The target is a DUF4262 domain-containing protein from Actinomycetes.

Target sequence: MTEVIAYALRVLESSRICRCVICHDYGDRDEYDAGDQGVIGNVKEFGSSVTGVAADEKGPGWSYTIGRWHSRGEPELAMFGLDLRVMQSCLNILGERDGLADGQSHDDVVKGYPLRLRTVEPAWFRAFFGQAMWFYRQPPIPVLQVVWPDREGAFPWDTGSLAQPHLWRAPADHVPGVWTQDV

Starting nanobody, numbered sequentially along the chain: QVQLVESGGGLVQAGDSLTLSCAASGRFGSNYVIGWFRQHPGKEREFVASILLVSSRRYYADSVKGRFTISRDDVKNMVYLQMNSLKPEDTAVYYCAAGELSLDLTDASEWDYWGQGTQVTVSS

Here is the predicted structure of the unmutated complex.
């Protein structure tokens, strides 16, 4: 192997640096609460953690993974607007599949409901993925939204339904920040 | 095709422990859940616990959380329900069930396969 090839391989490897709280000591490890420690423990033991935000008076719940990027260089998964237990199970099932990518259709996750994967626009991260932002500390982190159809099999890009957020579109009112800035 | 056979029921005293077993045979898809329902005399079946086969993610009814533990032995195709600190209100016929993940895991009508049931009686 020539020195040029060895140098190029070393540069490619360094460009995938993960600077999450596991890979780097930011000096605040004694400040972590039980939830933070739980996420870190799950990522170390299982390669990922599944976080859930319960529905409340302000809106429906959502669930997302943390750690898939750290462990395997794969996108995180997020799902919105269904029962939290169902969504967390969906993310577990999908998380076992290889090569998850934008535009894919997935059967045999929820009985009778095909699912679609769509890339989340980074401008949404601050609104929905606060614990992932805390964990990773630095963008970019790719996220795929798991989009479900209505009972008639129609998807939100055809119906305009807002039963789940349309995170594949940039938000109308986004504000620049680390997670929302162009790269 | 899935078949489910429960065992381990019986008569115990309040405060005792008991382990139910479910022998599960057949082909399970990657989205399958195995769980337990129970039926009190004169009532409908109610959800007790479930385990998602692909990840071992577990769910429990509030009435049993902290006392019951569901577990799985992949090699033997067995699912267990460890029941601790049993109470007279736990007296019921316990059913093992299996199906694909559905929108409502607590809805017995969403589960495709059922065992014959095993009686658990907790005396005071």
């Amino acid at each position: 192997m020539t020195e040029v090839i060895a140098y190029a391989l070393r540069v490619l490897e360094s460009s995938r640096i993960c600077r999450c709280v596991i890979c780097h000591d930011y000096g605040d490890r004694d400040e972590y609460d039980a939830g933070d420690q739980g996420v870190i423990g799950n990522v170390k033991e299982f390669g990922s953690s599944v976080t859930g935000v319960a529905a409340d008076e302000k809106g429906p719940g959502w669930s997302y993974t943390i750690g898939r990027w750290h462990s395997r260089g794969e996108p995180e998964l997020a799902m919105f607007g269904l029962d939290l237990r169902v969504m967390q199970s969906c993310l577990n099932i999908l998380g076992e599949r290889d090569g998850l990518a934008d535009g894919q259709s997935h059967d045999d996750v929820v009985k009778g409901y095909p699912l679609r994967l769509r890339t989340v626009e980074p401008a949404w991260f601050r609104a929905f993925f606060g614990q992932a932002m805390w964990f990773y500390r630095q963008p970019p982190i790719p996220v795929l939204q798991v989009v479900w159809p209505d009972r008639e099999g129609a998807f939100p890009w055809d119906t305009g339904s807002l039963a789940q957020p349309h995170l594949w579109r940039a938000p109308a009112d986004h504000v620049p920040g680390v997670w929302t800035q162009d790269v | 095709q899935v078949q489910l056979v429960e065992s381990g029921g019986g008569l115990v005293q309040a405060g005792d422990s008991l382990t139910l077993s479910c022998a599960a045979s057949g082909r399970f898809g990657s989205n399958y859940v195995i769980g337990w329902f129970r039926q009190h005399p004169g009532k409908e079946r109610e959800f007790v616990a479930s385990i998602l086969l692909v990840s071992s993610r577990r769910y429990y009814a509030d009435s049993v959380k902290g006392r019951f533990t569901i577990s799985r032995d992949d090699v033997k195709n067995m699912v267990y329900l460890q029941m601790n600190s049993l109470k007279p209100e736990d007296t019921a016929v316990y059913y093992c069930a299996a199906g694909e993940l559905s929108l409502d895991l607590t809805d017995a009508s969403e589960w495709d396969y059922w065992g014959q049931g095993t009686q658990v009686t907790v005396s005071s």

All structures and outcomes here are computed predictions, not laboratory measurements.

## Trial 1: T106L/D112E

In the binder's CDR3, Thr106 has no steady contact, while Asp112 forms a salt bridge with target Lys111. Is T106L/D112E favourable for binding? No, it is predicted to be very unfavourable, so we keep the starting design as the current lead.

Leu106 only grazes target Arg85, and Glu112 loses the bridge, although binder Glu110 picks one up. The longer acid may place its charge poorly.

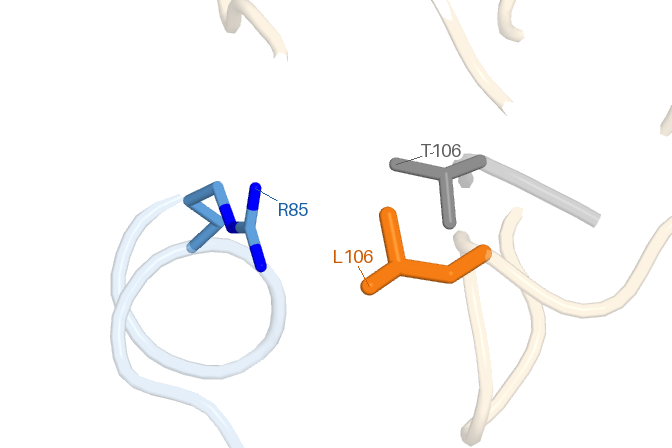
T106L beside target Arg85, with the old side chain gray, the new one orange and target residues blue. These views use one predicted model apiece and draw its polar contacts as dashes; the description keeps to bonds found in a majority of the models.

## Trial 2: L101I/S102R

Also in CDR3, Leu101 rests on Ser89, Cys90 and Ile93 of the target's helix and makes a backbone hydrogen bond with Lys111. Ser102 brushes target Val86 and Val110. Is L101I/S102R a stronger binder? No, it is predicted to be far weaker.

The variant finds no reliable pose, leaving no contacts to interpret. Isoleucine's early branch or arginine's bulk could be hard to accommodate.

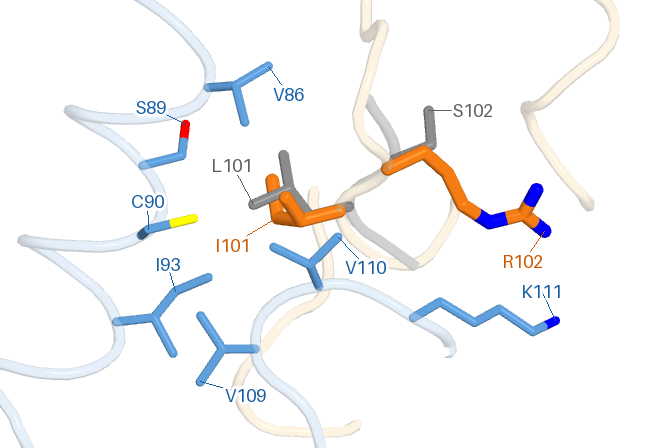
L101I/S102R with target Val86, Ser89, Cys90, Ile93 and Lys111.

## Trial 3: E100Q/T106D

Glu100 in CDR3 lies against target Lys111, close to the like charge of target Asp108. Thr106 still lacks a partner. Does E100Q/T106D bring about stronger binding? Yes, stronger binding is predicted, and both replacements enter the current lead.

Gln100 keeps the Lys111 contact without the repulsion, and Asp106 forms a salt bridge with target Arg85. Binder Leu105 now touches Arg85 too. Better charge matching probably helps, though we cannot divide the credit.

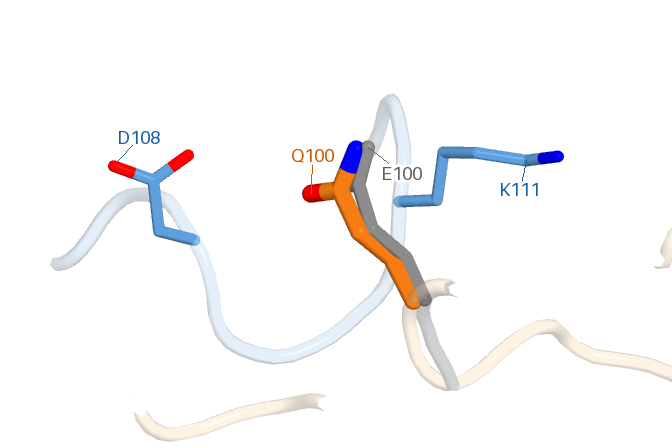
E100Q with target Asp108 and Lys111.

## Trial 4: Y59F/L101V

Tyr59 in CDR2 leans on target Arg85 and hydrogen-bonds to its backbone and to Gln88. Leu101 covers target Ser89, Cys90 and Ile93. Gain, loss or no change from Y59F/L101V? A predicted loss.

Phe59 still meets Arg85 but, lacking a hydroxyl, makes neither hydrogen bond. The shorter Val101 no longer reaches Cys90, and binder Asn31 lets go of target Val109. Any of these losses could contribute.

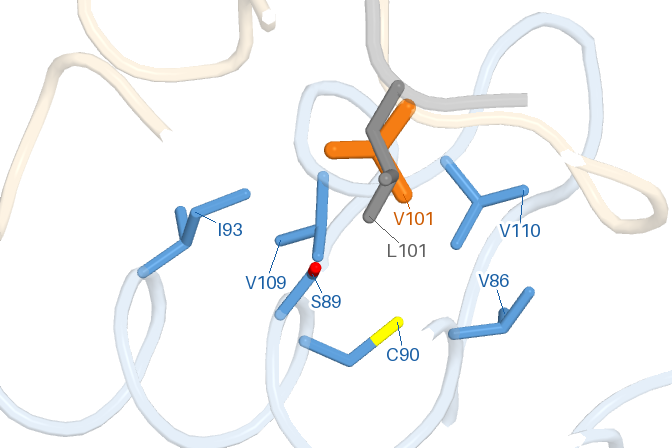
L101V with target Ser89, Cys90, Ile93 and their neighbours.

## Trial 5: L52Y/Y59Q

Leu52 in CDR2 sits on target Ser89 and Ile93, while Tyr59 holds Arg85 and Gln88. Would you call L52Y/Y59Q a gain or a loss? Seemingly a large loss, going by the prediction.

No dependable pose emerges. Tyrosine may be too large for leucine's place against the helix, but we cannot separate its effect from that of Gln59.

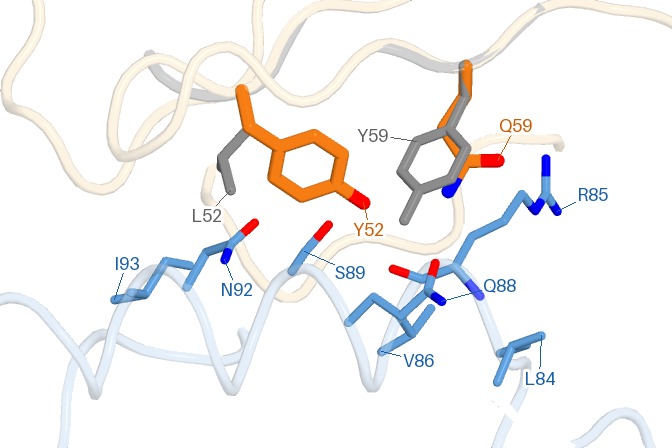
L52Y/Y59Q laid onto the earlier design's pose, with target Arg85, Gln88, Ser89 and Ile93.

## Trial 6: S55K/D106L

Ser55 in CDR2 touches and hydrogen-bonds to target Asn92, and Asp106 pairs with target Arg85. Is the S55K/D106L version a better binder than the current lead? No, it is modelled as a much poorer one.

Lys55 trades the hydrogen bond for a salt bridge with target Glu96. Leu106 merely skims Arg85, and binder Leu105 loses its contact there. The new bridge apparently cannot make up for what is lost.

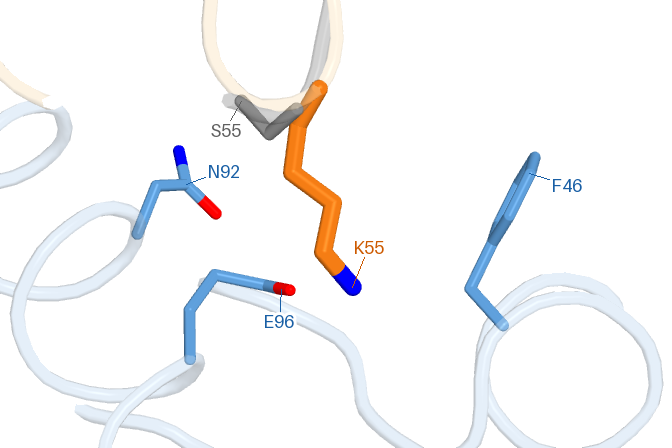
S55K with target Phe46, Asn92 and Glu96.

## Trial 7: S55R/L103F

Ser55 again starts on target Asn92, while Leu103 in CDR3 contacts target Val110 and Tyr113. Is S55R/L103F a favourable change? Yes, it is predicted to be favourable, and this variant becomes the current lead.

Arg55 leaves Asn92 to lie against target Phe46 and hydrogen-bond to Ser48. Phe103 keeps leucine's partners and adds target Leu82 and Trp148. The ring plausibly covers this hydrophobic patch more fully, although either replacement could be helping.

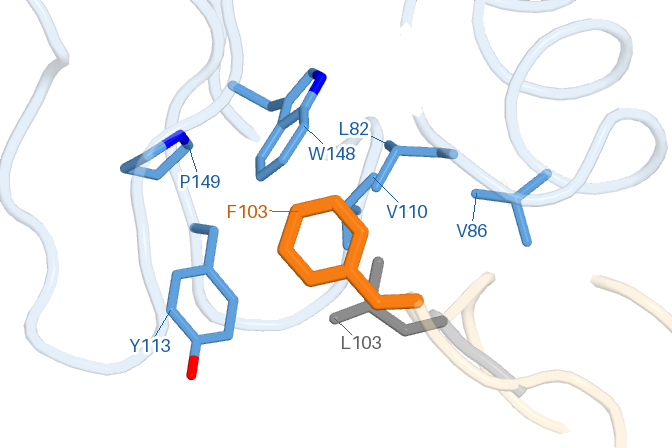
L103F among target Leu82, Val110, Tyr113 and Trp148.

## Trial 8: N31R/R57H

Asn31 in CDR1 touches target Ile93, Asp108 and Val109, hydrogen-bonding to the backbone of the last two. Arg57 in CDR2 hydrogen-bonds to target Gln88. Is N31R/R57H a stronger binder? No, it is expected to bind far more weakly.

Arg31 loses Val109 entirely, and His57 touches target Asn92 instead of bonding to Gln88. Asparagine's compact amide may suit the target's loop backbone better than a long, charged side chain.

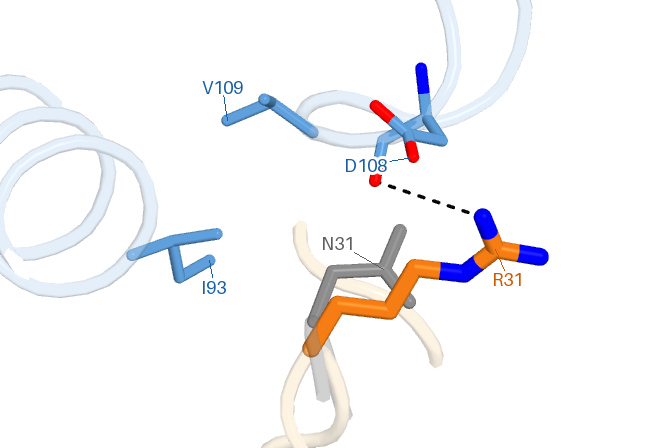
N31R with target Ile93, Asp108 and Val109.

## Trial 9: R55S/Y59D

Arg55 engages target Phe46 and Ser48, while Tyr59 rests on Arg85 and hydrogen-bonds to Gln88. Does R55S/Y59D strengthen binding? Yes, the prediction is stronger binding, and we carry both replacements into the current lead.

Ser55 regains its bond to target Asn92, and binder Val54 returns to Ile93. Asp59 loses the Gln88 bond but stays against Arg85. A negative charge beside that arginine may help even though no salt bridge appears. Arg55 is evidently dispensable here.

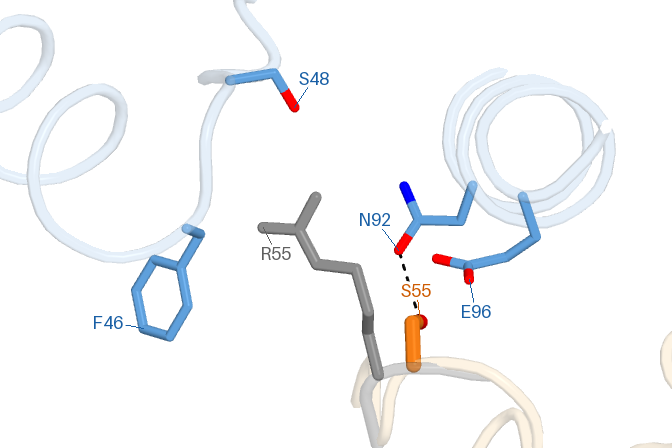
R55S with target Phe46, Ser48, Asn92 and Glu96.

## Trial 10: S55P/R57G

Ser55 bonds to target Asn92. Arg57 lies across target Gln88 and Ser89, hydrogen-bonding to the former. Gain, loss or no change from S55P/R57G? A large loss is predicted.

Pro55 touches Asn92 and Glu96 without a hydrogen bond, Gly57 has no lasting contact, and binder Val54 comes away from target Ile93 and Glu96. Placing a rigid residue and a very flexible one so close together may reshape CDR2.

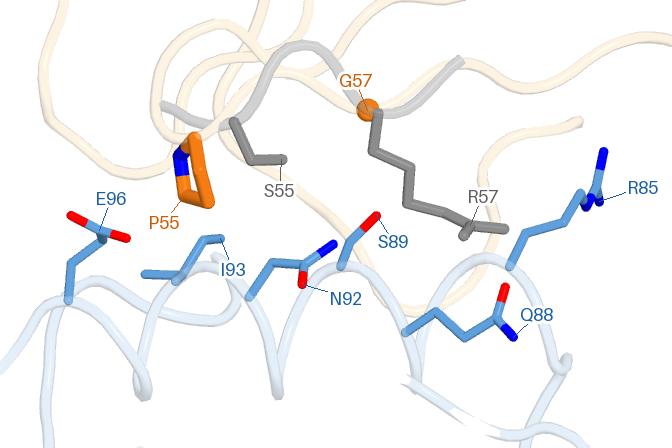
S55P/R57G with target Gln88, Ser89, Asn92, Ile93 and Glu96.

## Trial 11: S55R/R57K

We start from the same contacts, Ser55 on target Asn92 and Arg57 on Gln88 and Ser89. Is S55R/R57K a gain or a loss, in your view? Seemingly neither: it is a predicted wash, and the current lead stays.

Arg55 reaches target Phe46 and Ser48 again. Lys57 drops the hydrogen bond but still lies on Gln88 and Ser89. Both replacements may be tolerated, or their effects may cancel.

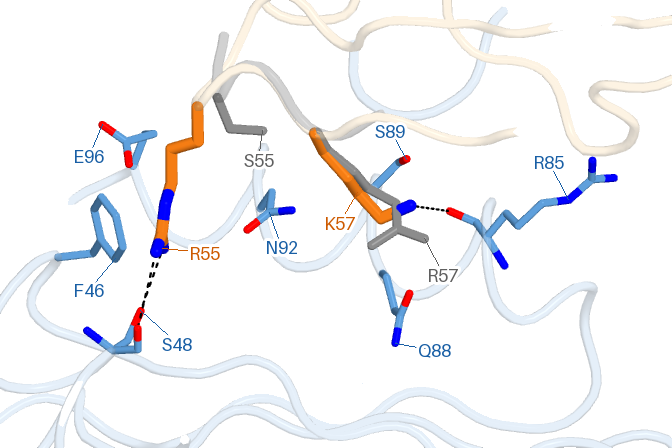
S55R/R57K with target Phe46, Ser48, Gln88, Ser89 and Asn92.

## Trial 12: R57Y/F103L

Arg57 spans target Gln88 and Ser89, and Phe103 covers Leu82, Val110, Tyr113 and Trp148. Is the R57Y/F103L version the better binder? No, it is predicted to be far poorer.

Tyr57 keeps Gln88 but misses Ser89, while Leu103 gives up Leu82 and Trp148. Binder Ser55 also loses its hydrogen bond, though Asp59 gains a salt bridge with target Arg85. The result fits a preference for a ring at 103, without isolating it.

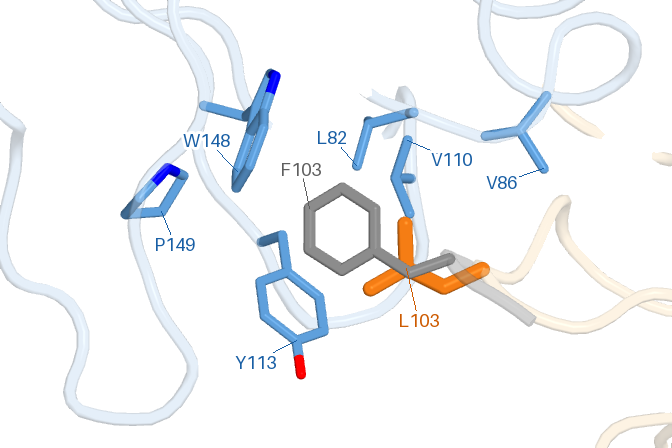
F103L among target Leu82, Val110, Tyr113 and Trp148.

## Trial 13: D59Y/D106T

Asp59 touches target Arg85, and Asp106 forms a salt bridge with it while lying near target Asp83. Is D59Y/D106T favourable? No, it is computed to be strongly unfavourable.

Tyr59 hydrogen-bonds to Ser89 and the backbone of Arg85, but Thr106 hardly reaches that arginine and binder Leu105 loses it. Removing both nearby negative charges probably costs more than the new hydrogen bonds return.

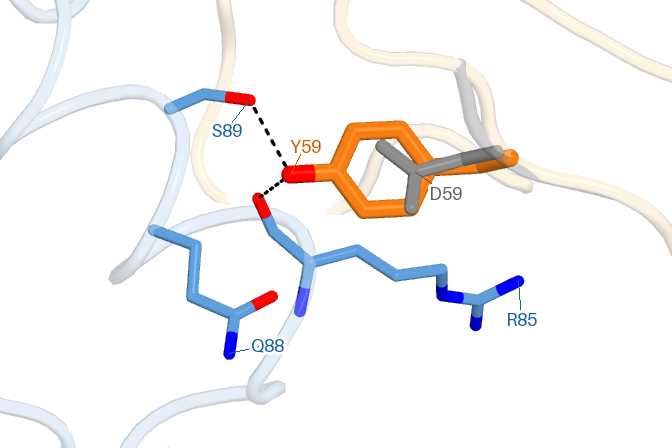
D59Y with target Arg85, Gln88 and Ser89.

## Trial 14: N31K/R57Q

Asn31 bonds to the backbone of target Asp108 and Val109, and Arg57 bonds to Gln88. Is N31K/R57Q a stronger binder? No, it is predicted to be weaker.

Gln57 hydrogen-bonds to target Arg85, Ser89 and Asn92, and Lys31 forms a salt bridge with Asp108. However, Lys31 forfeits both backbone bonds and approaches the like charge of target Arg97, while binder Ser55 loses its bond to Asn92. Those costs may outweigh the additions.

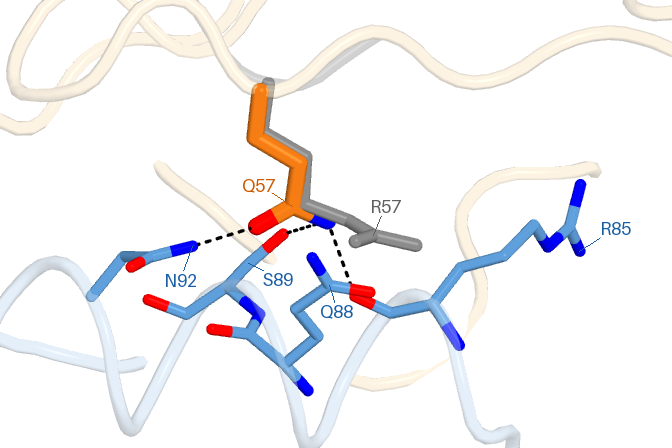
R57Q with target Arg85, Gln88, Ser89 and Asn92.

## Trial 15: S30T/F103Y

Ser30 in CDR1 just brushes target Ile93, while Phe103 occupies the hydrophobic patch. Does S30T/F103Y bring stronger binding? No, predicted binding roughly matches the current lead, which we keep.

Thr30 remains peripheral. Tyr103 preserves the ring's contacts, touches target Arg151 and hydrogen-bonds to the backbone of Pro149. Binder Glu110 switches its salt bridge from Lys111 to Arg151. The patch seems to accept either ring, with no evident reward for the hydroxyl.

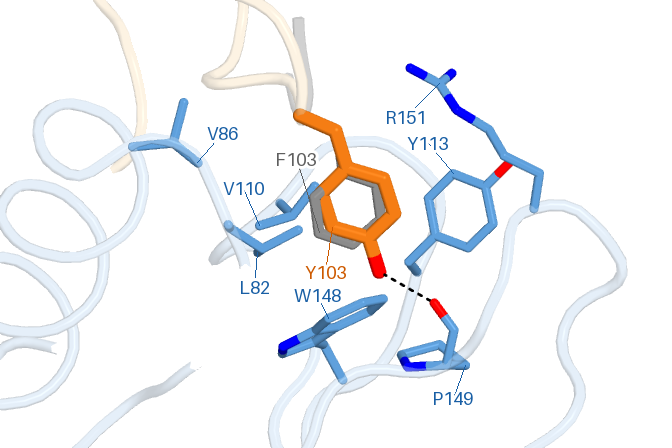
F103Y with target Leu82, Val110, Tyr113, Trp148, Pro149 and Arg151.

## Trial 16: S55E/D112Q

Ser55 hydrogen-bonds to target Asn92, and Asp112 pairs with target Lys111. Gain, loss or no change from S55E/D112Q? A heavy predicted loss.

Glu55 gives up the bond and brings its negative charge close to target Glu96. Neutral Gln112 touches Lys111 but cannot form a salt bridge, and binder Glu110 loses both its bridge and its backbone bond there. Charge matching appears to suffer at both sites.

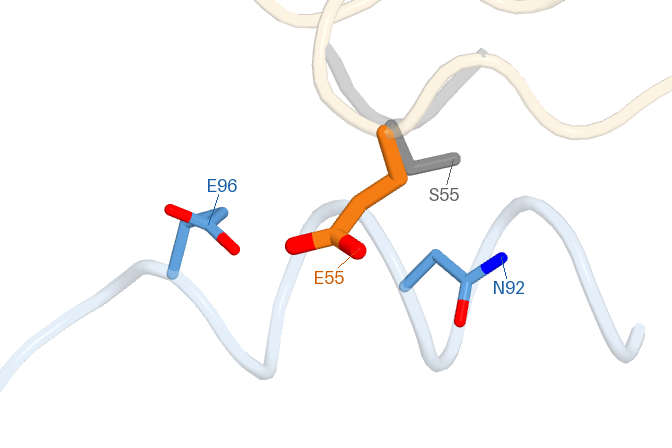
S55E with target Asn92 and Glu96.

## Trial 17: N31S/L105E

Asn31 holds the backbone of target Asp108 and Val109, while Leu105 in CDR3 rests against target Arg85. Would you expect a gain or a loss from N31S/L105E? Seemingly a large loss, as modelled.

Ser31 keeps only the Asp108 hydrogen bond, perhaps being too short for both. Glu105 finds no stable partner, and binder Glu110 loses its bridge to target Lys111. An acid near Arg85 apparently needs the right placement to be useful.

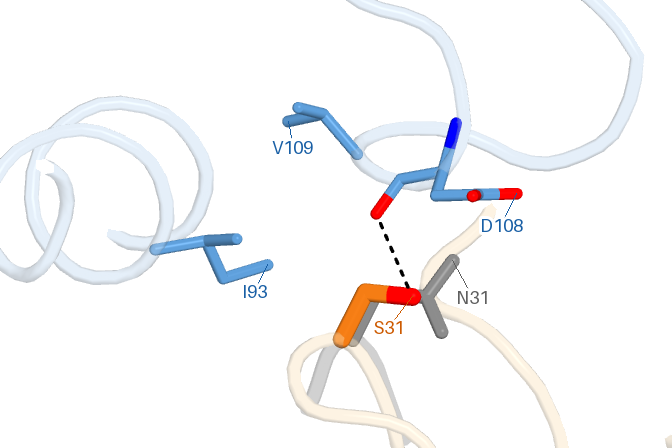
N31S with target Ile93, Asp108 and Val109.

## What this target wants

The best design overall comes from trial 9 and carries Y59D/E100Q/L103F/T106D. It is predicted to bind far better than the starting nanobody, with a confidently modelled interface.

Final sequence: QVQLVESGGGLVQAGDSLTLSCAASGRFGSNYVIGWFRQHPGKEREFVASILLVSSRRDYADSVKGRFTISRDDVKNMVYLQMNSLKPEDTAVYYCAAGQLSFDLDDASEWDYWGQGTQVTVSS

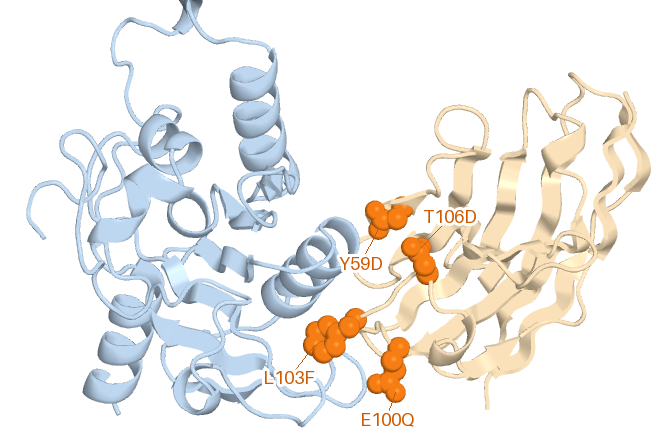
The final complex, with the target pale blue, the binder pale orange and side chains that differ from the start as orange spheres.

Since replacements come in pairs, preferences at single positions remain inferences. The predictions favour acids at binder positions 59 and 106 around target Arg85, with Leu105 alongside. At target Lys111 they favour Asp112 and Glu110, plus neutral Gln100, which avoids repelling target Asp108.

For hydrophobic contact, they favour phenylalanine or tyrosine at 103 against target Leu82, Val110, Tyr113 and Trp148, and keeping Leu52, Val54 and Leu101 on the helix around Ile93. Among polar residues, they favour Asn31 for the target's loop backbone, Ser55 for Asn92 and Arg57 for Gln88 and Ser89, with the Arg55/Lys57 combination about as good.

The predictions discourage variants that replace Asn31, Leu52 or Leu101, remove the aspartate at 106 or 112, put an acid at 55 or 105, or introduce proline and glycine together into CDR2. New salt bridges and hydrogen bonds do not guarantee a predicted gain when established contacts are lost along the way.